Biochemist: The target is the ATP-dependent Clp protease adapter protein ClpS, from Alphaproteobacteria: MSDIDTKPQAVERTKTKQPPLYKVILLNDDYTPREFVVVVLKAVFRMTEEQSYRVMMTAHQLGVCVVATYTRDIAESKTTEANDMGRSAGHPLEFSTEPEE

The starting nanobody, numbered sequentially, is: EVQLVESGGRLVRTGGSLRLSCAASGRTSNIYSMGWFRQAPGKEREVVAAISIRTGGTWHADFVKGRFTISRDNAKNTVYLQMNSLKPEDTAVYYCAAKTISPGFTYVSDYWGQGTQVTVSS

The two are predicted to dock like this:
Amino acid sequence: MSDIDTKPQAVERTKTKQPPLYKVILLNDDYTPREFVVVVLKAVFRMTEEQSYRVMMTAHQLGVCVVATYTRDIAESKTTEANDMGRSAGHPLEFSTEPEE
Amino acid sequence: EVQLVESGGRLVRTGGSLRLSCAASGRTSNIYSMGWFRQAPGKEREVVAAISIRTGGTWHADFVKGRFTISRDNAKNTVYLQMNSLKPEDTAVYYCAAKTISPGFTYVSDYWGQGTQVTVSS
Repeated sequence: MSDIDTKPQAVERTKTKQPPLYKVILLNDDYTPREFVVVVLKAVFRMTEEQSYRVMMTAHQLGVCVVATYTRDIAESKTTEANDMGRSAGHPLEFSTEPEE
Repeated sequence: EVQLVESGGRLVRTGGSLRLSCAASGRTSNIYSMGWFRQAPGKEREVVAAISIRTGGTWHADFVKGRFTISRDNAKNTVYLQMNSLKPEDTAVYYCAAKTISPGFTYVSDYWGQGTQVTVSS
């Protein structure tokens, strides 16, 4: 006698409490020093230097780069922190928060 | 679409001051950066100053620091360039530019105004 019950579990169908996710996006400005962008990516988003450089170069080349995805409150907090660093240092650095979809 | 209209360019004497304005119209809610560029005859266009619309962060080229200041009035979708201590080498056509981000944040577009002439005489 073999058990052939391989149906997907229905438990997840009764739960709808998954929070929506938000992207944090780096917008290219051509003026903020590249090294400063890397500093912000490492400090706020905990990227390695290599990851930070790739994100910075992607934004430079394509105009925009997705940095990370979080729940709304975290994404907004990280975006604010990163933008405040840029403003305090006298740069037009801008990160934005956008719903994932 | 975004349209940019510069104004305020004119003839001024050395040491004088001038304020340029750039009014943005159209789909302005997606503008995230604006800036001023200039081009003198026979020279390449060069960036003068830029501002992040959402954060207020600014940048100025070294050759204008201490003399020019970019600012904004978001209620009117207008940016300004205050130009002080003008020199003959500041003679150029000054262009306003804007960067917009698409819905969904997948691409960036650049828009340019028609330019306004600034002439600085001795």

Structural biologist: All structures and binding changes here are computed predictions, not laboratory measurements.

Biochemist: Does S33D/S52G/D110T reduce the nanobody's affinity for ClpS?

Structural biologist: Yes, predicted affinity falls. In the starting design, CDR2's Ser52 rests against target Pro92 and hydrogen-bonds to Glu94, which takes a side chain that glycine lacks. Binder Ser33 and Asp110 have no steady partners. The variant cannot be placed reliably, so the cause stays open.

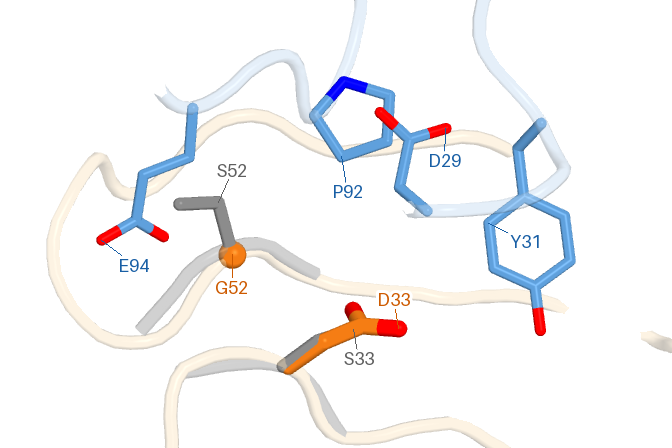
S52G and S33D overlaid on the earlier pose near target Asp29, Tyr31, Pro92 and Glu94, with old side chains gray, new ones orange and target residues blue. Dashes in these pictures mark polar contacts in a single prediction; the text follows the consensus of the predictions, so the two can differ.

Biochemist: What's the verdict on S52G/G57E/Y107R?

Structural biologist: Unfavourable, with far weaker predicted binding. Charges arrive where binder Gly57 skims target His91 and Pro92, and binder Tyr107 skims target Val64. Those surfaces may dislike charge, but no dependable pose emerges.

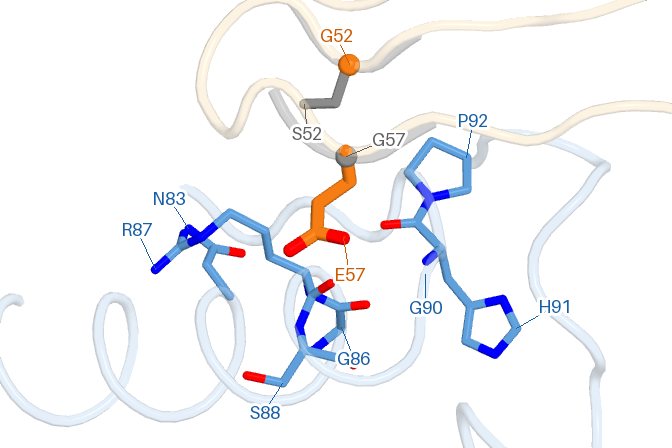
G57E and S52G overlaid on the earlier pose near target Arg87, His91 and Pro92.

Biochemist: In the model, does S52G/I101V/Y107H tighten or loosen the complex?

Structural biologist: Neither, appreciably. Binder Gly52 loses the hydrogen bond to target Glu94, and the shorter Val101 keeps target Leu27 but releases Val64. Position 107 stays peripheral. Binder Lys99 settles against target Asp29, perhaps compensating.

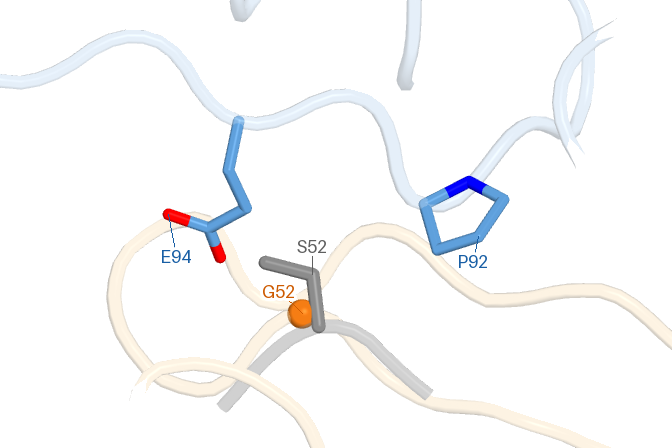
S52G beside target Pro92 and Glu94.

Biochemist: Describe the predicted effect of Y32D/I53L.

Structural biologist: Decline, and a steep one. CDR1's Tyr32 lies against target Leu27 and hydrogen-bonds to the Asn28 backbone, while binder Ile53 only grazes target Glu94. Aspartate probably suits that greasy leucine poorly, though the variant's placement is uncertain.

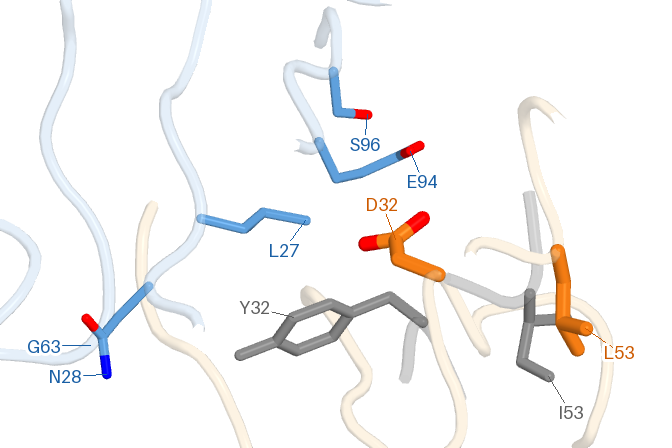
Y32D and I53L near target Leu27, Asn28 and Glu94.

Biochemist: Is S33E/F105G a help, a hindrance or neither?

Structural biologist: A large predicted help, and this becomes the working design. The contacts don't explain it. Binder Glu33 only brushes target Asp29 and Tyr31, while removing CDR3's Phe105 ring sacrifices packing against target Ile25, Leu27, Ser96 and Glu98. The bond to target Asn28 and the packing against Val64 also go.

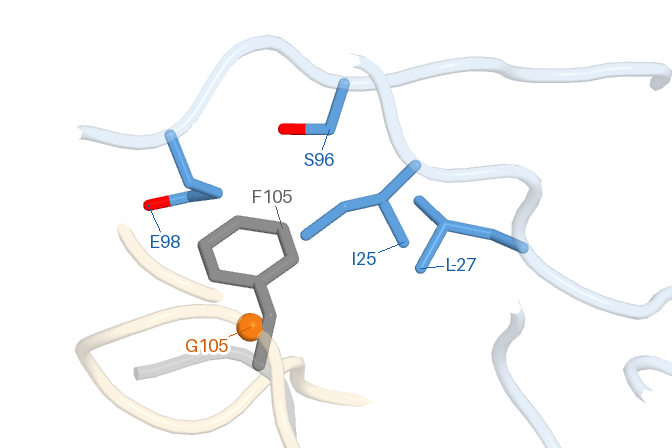
F105G beside target Ile25, Leu27, Ser96 and Glu98.

Biochemist: Does adding R54Y/G57R reduce affinity?

Structural biologist: Yes, predicted affinity drops sharply, with no trustworthy pose. Binder Arg54 forms a salt bridge with target Glu94 and a hydrogen bond with Ser96. Tyrosine removes that charge, and the new Arg57 might repel nearby target Arg87. Either could be responsible.

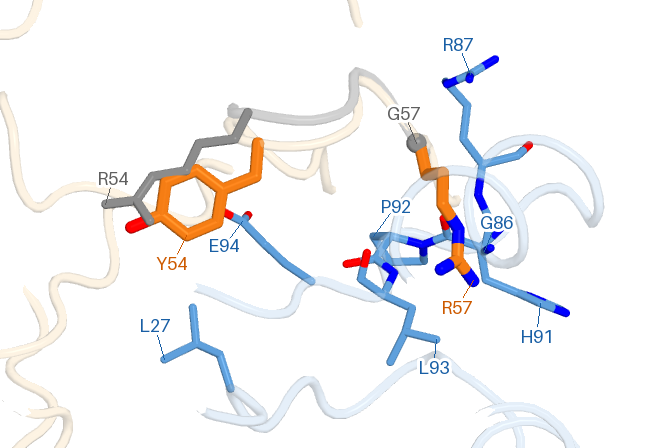
G57R and R54Y overlaid on the earlier pose near target Arg87, Pro92 and Glu94.

Biochemist: What's the verdict on E33N/I101V?

Structural biologist: Unfavourable: modelled binding weakens. Binder Asn33 remains at the margin and Val101 still meets target Leu27. The binder even regains a hydrogen bond to target Asn28 and a salt bridge with Asp30, so the contacts offer no clear reason.

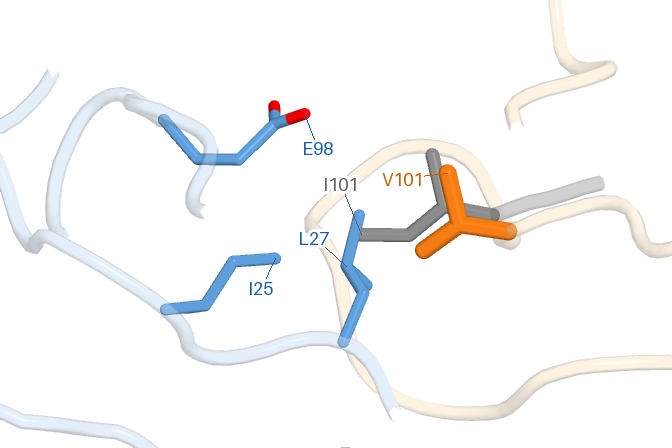
I101V near target Ile25, Leu27 and Glu98.

Biochemist: Does Y32F/V108T tighten or loosen the complex?

Structural biologist: It tightens the modelled complex, and both mutations join the working design. Binder Phe32 still covers target Leu27, so that contact needs no hydroxyl. Binder Thr108 eases off target Gly63, while binder Ile101 now reaches target Glu98. Neither mutation can be credited alone.

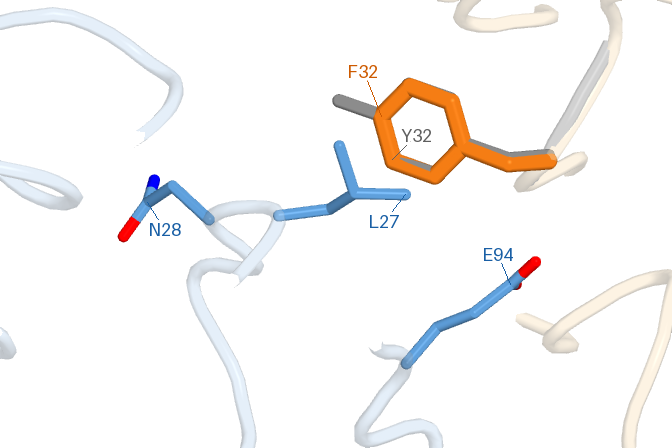
Y32F beside target Leu27, Asn28 and Glu94.

Biochemist: Give me a verdict on F32Y/G57V/W59F.

Structural biologist: Decline, predicted to be large. Binder Tyr32 recovers its bond to target Asn28, and Val57 presses against target Arg87, Gly90, His91 and Pro92. However, the smaller Phe59 holds target Tyr31 without Pro92, and binder Thr55 leaves target Asn83. The valine may displace CDR2, or tryptophan's broad ring may be missed.

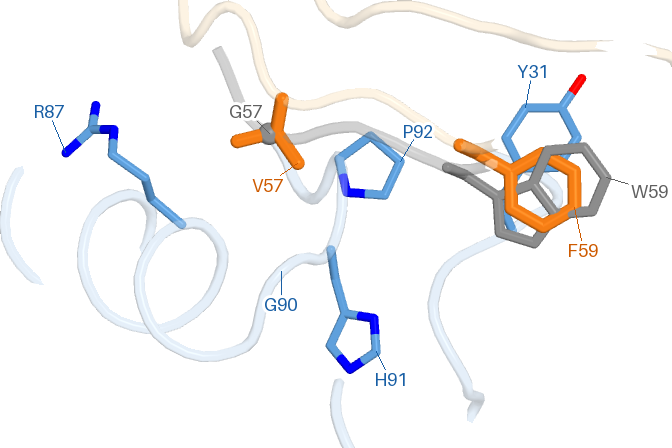
G57V and W59F near target Tyr31, Arg87 and Pro92.

Biochemist: Does F32Y/S52G/T55S help, hinder or do neither?

Structural biologist: It helps predicted binding, and all three are carried forward. Binder Ser55 stays against target Asn83 and adds hydrogen bonds to Arg87, Glu94 and the Leu93 backbone. The backbones of binder Ile53 and Arg54 also bond to Glu94, replacing the salt bridge, and binder Tyr32 touches both target Leu27 and Glu94. Smaller side chains plausibly let CDR2 settle closer, although S52G brings no gain in its earlier combinations.

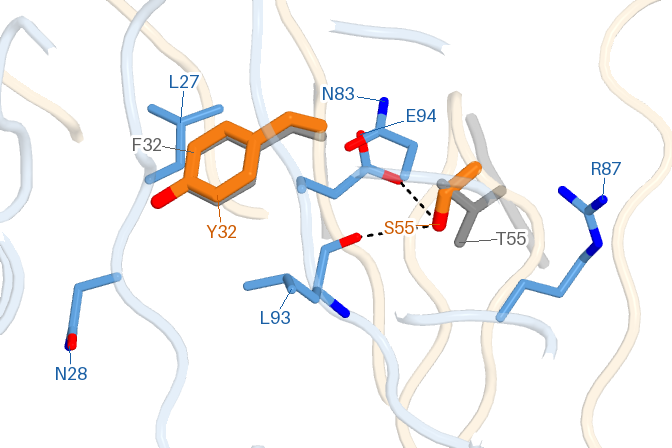
T55S and F32Y near target Leu27, Asn83, Arg87, Leu93 and Glu94.

Biochemist: Does I101V/G105Y reduce affinity?

Structural biologist: Yes, it is expected to. Binder Tyr105 meets target Ile25 and hydrogen-bonds to Glu98, but Val101 gives up both partners. Backbone bonds from binder Gly104 to target Lys23 and from binder Ile53 to target Glu94 vanish, so the added bulk may shift the loops.

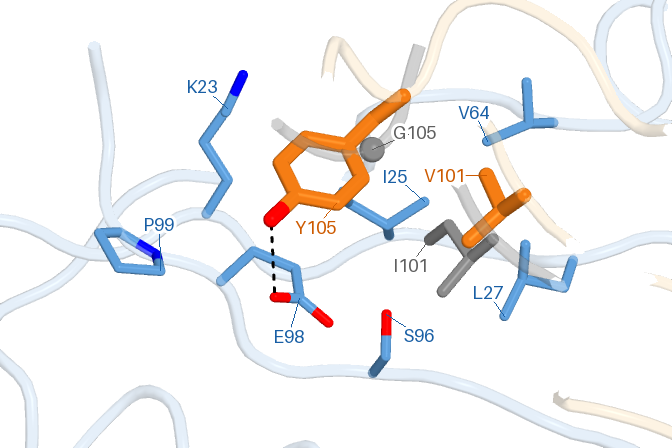
I101V and G105Y near target Lys23, Ile25, Leu27 and Glu98.

Biochemist: And the verdict on E33D/I53V?

Structural biologist: Strongly unfavourable for predicted binding. Binder Val53 preserves the backbone bond to target Glu94, while the shorter Asp33 loses light contact with target Asn28, Asp29 and Tyr31. That hardly accounts for so large a drop.

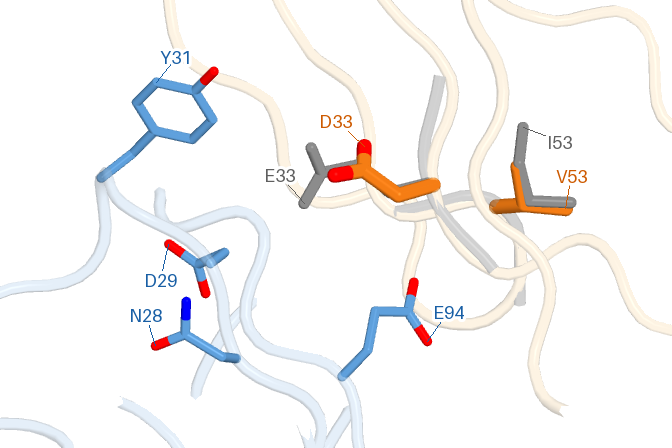
E33D and I53V near target Asn28, Asp29, Tyr31 and Glu94.

Biochemist: Is the complex tighter or looser with E33D/G104S?

Structural biologist: Much looser in the model. Binder Ser104 retains the backbone bond to target Lys23, but Asp33 sits near the like charge of target Glu94, and binder Ile101 leaves target Glu98. Aspartate is a recurring suspect, though this repulsion doesn't appear in the previous variant.

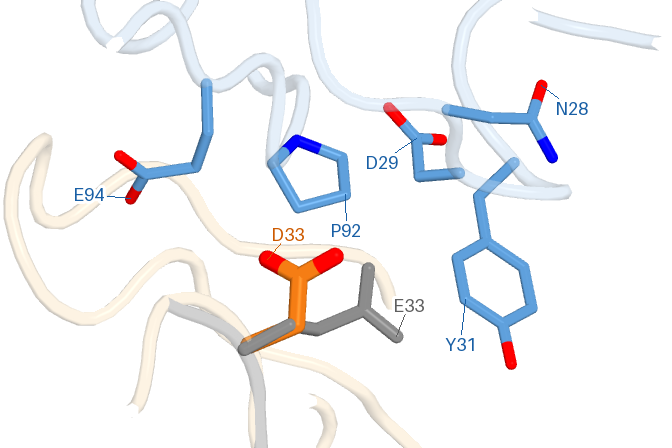
E33D near target Asp29, Tyr31 and Glu94.

Biochemist: What effect does I101V/D110E have?

Structural biologist: None to speak of, by prediction. Binder Val101 keeps target Leu27 but loses Ile25 and Glu98, and position 110 still has no steady partner. A salt bridge between binder Lys99 and target Asp30 may offset the lost packing.

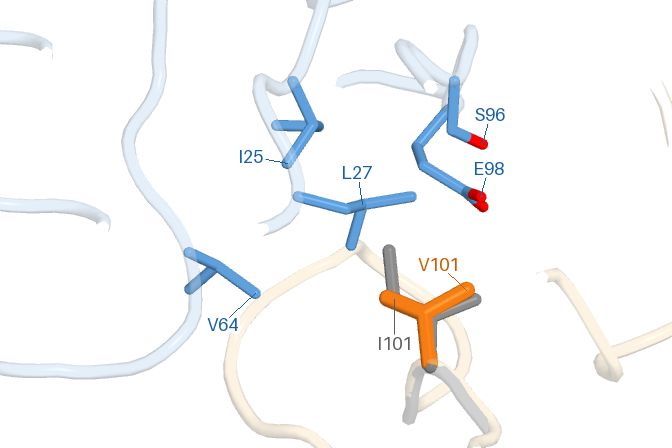
I101V beside target Ile25, Leu27 and Glu98.

Biochemist: Would you call Y32M/G56Q a help, a hindrance or neither?

Structural biologist: A major hindrance to modelled binding. Binder Met32 keeps target Leu27 but not Glu94, and Gln56 only grazes target Arg87. Binder Ile101 loses target Leu27 and Glu98, while binder Arg54 finds target Glu76 and Thr97. That suggests a rearranged interface, possibly for want of the aromatic ring.

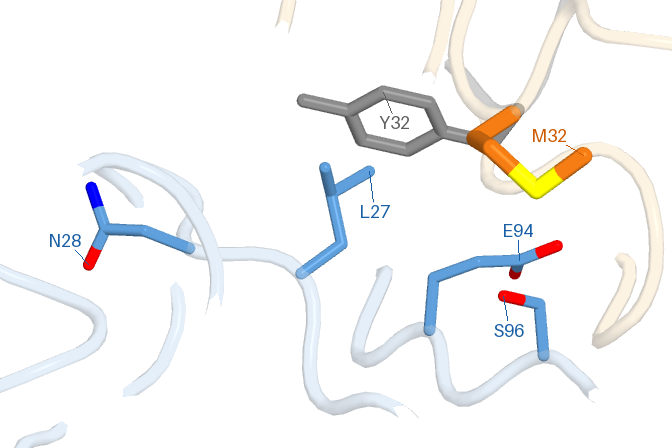
Y32M beside target Leu27, Asn28 and Glu94.

Biochemist: Does I51Y/G52F lower affinity?

Structural biologist: Yes, computed affinity falls a long way. Binder Tyr51 makes no lasting contact, while Phe52 lodges against target Tyr31 and Pro92. Binder Ser55 loses a hydrogen bond to target Glu94, so the new bulk may prop CDR2 away.

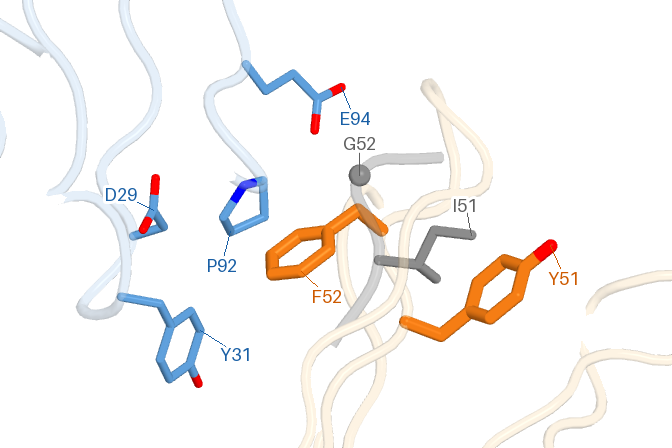
G52F and I51Y near target Tyr31, Pro92 and Glu94.

Biochemist: What's your verdict on T58Y/I101N?

Structural biologist: Unfavourable, with weaker predicted binding. Binder Tyr58, like the threonine, only skirts target Gly90, His91 and Pro92. Binder Asn101 keeps target Leu27 and hydrogen-bonds to Glu98 but loses Ile25. A polar amide probably fits that hydrophobic patch less well.

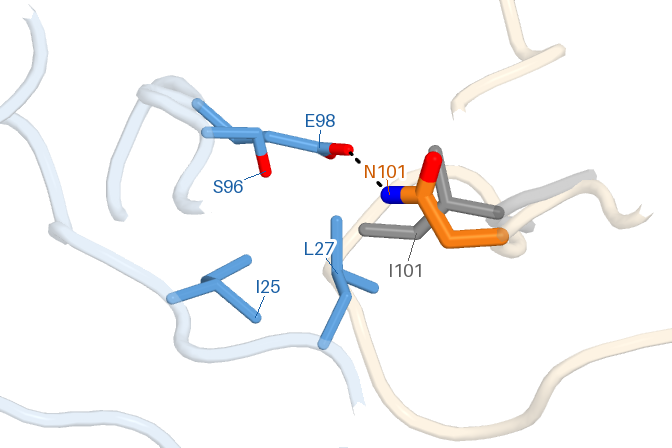
I101N beside target Ile25, Leu27 and Glu98.

Biochemist: Which design comes out best overall?

Structural biologist: The one carrying S33E/S52G/T55S/F105G/V108T, predicted to bind far better than the start, with a confidently modelled interface: EVQLVESGGRLVRTGGSLRLSCAASGRTSNIYEMGWFRQAPGKEREVVAAIGIRSGGTWHADFVKGRFTISRDNAKNTVYLQMNSLKPEDTAVYYCAAKTISPGGTYTSDYWGQGTQVTVSS

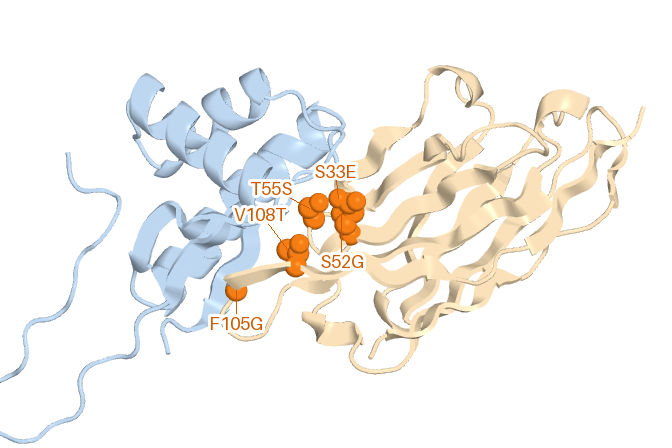
The final complex, with ClpS pale blue, the nanobody pale orange and side chains that differ from the start as orange spheres.

Biochemist: So what does this target want from a binder?

Structural biologist: The predictions favour a compact CDR2, with Gly52 and Ser55 in a loop that surrounds target Glu94 with hydrogen bonds, and Arg54 reaching target Ser96. They favour an aromatic residue at binder position 32 and an aliphatic one at 101 against target Leu27, with isoleucine also covering Ile25. Binder Val47, Ala50 and Trp59 hold target Tyr31, and the tryptophan extends to Pro92. Binder Gly104 offers its backbone to target Lys23, and Glu33 with Gly105 is favoured as a pair.

They disfavour aspartate at binder positions 32 and 33, bulk at 52, 57 and 105, and asparagine at 101. Because every variant combines mutations, each of these preferences remains an inference.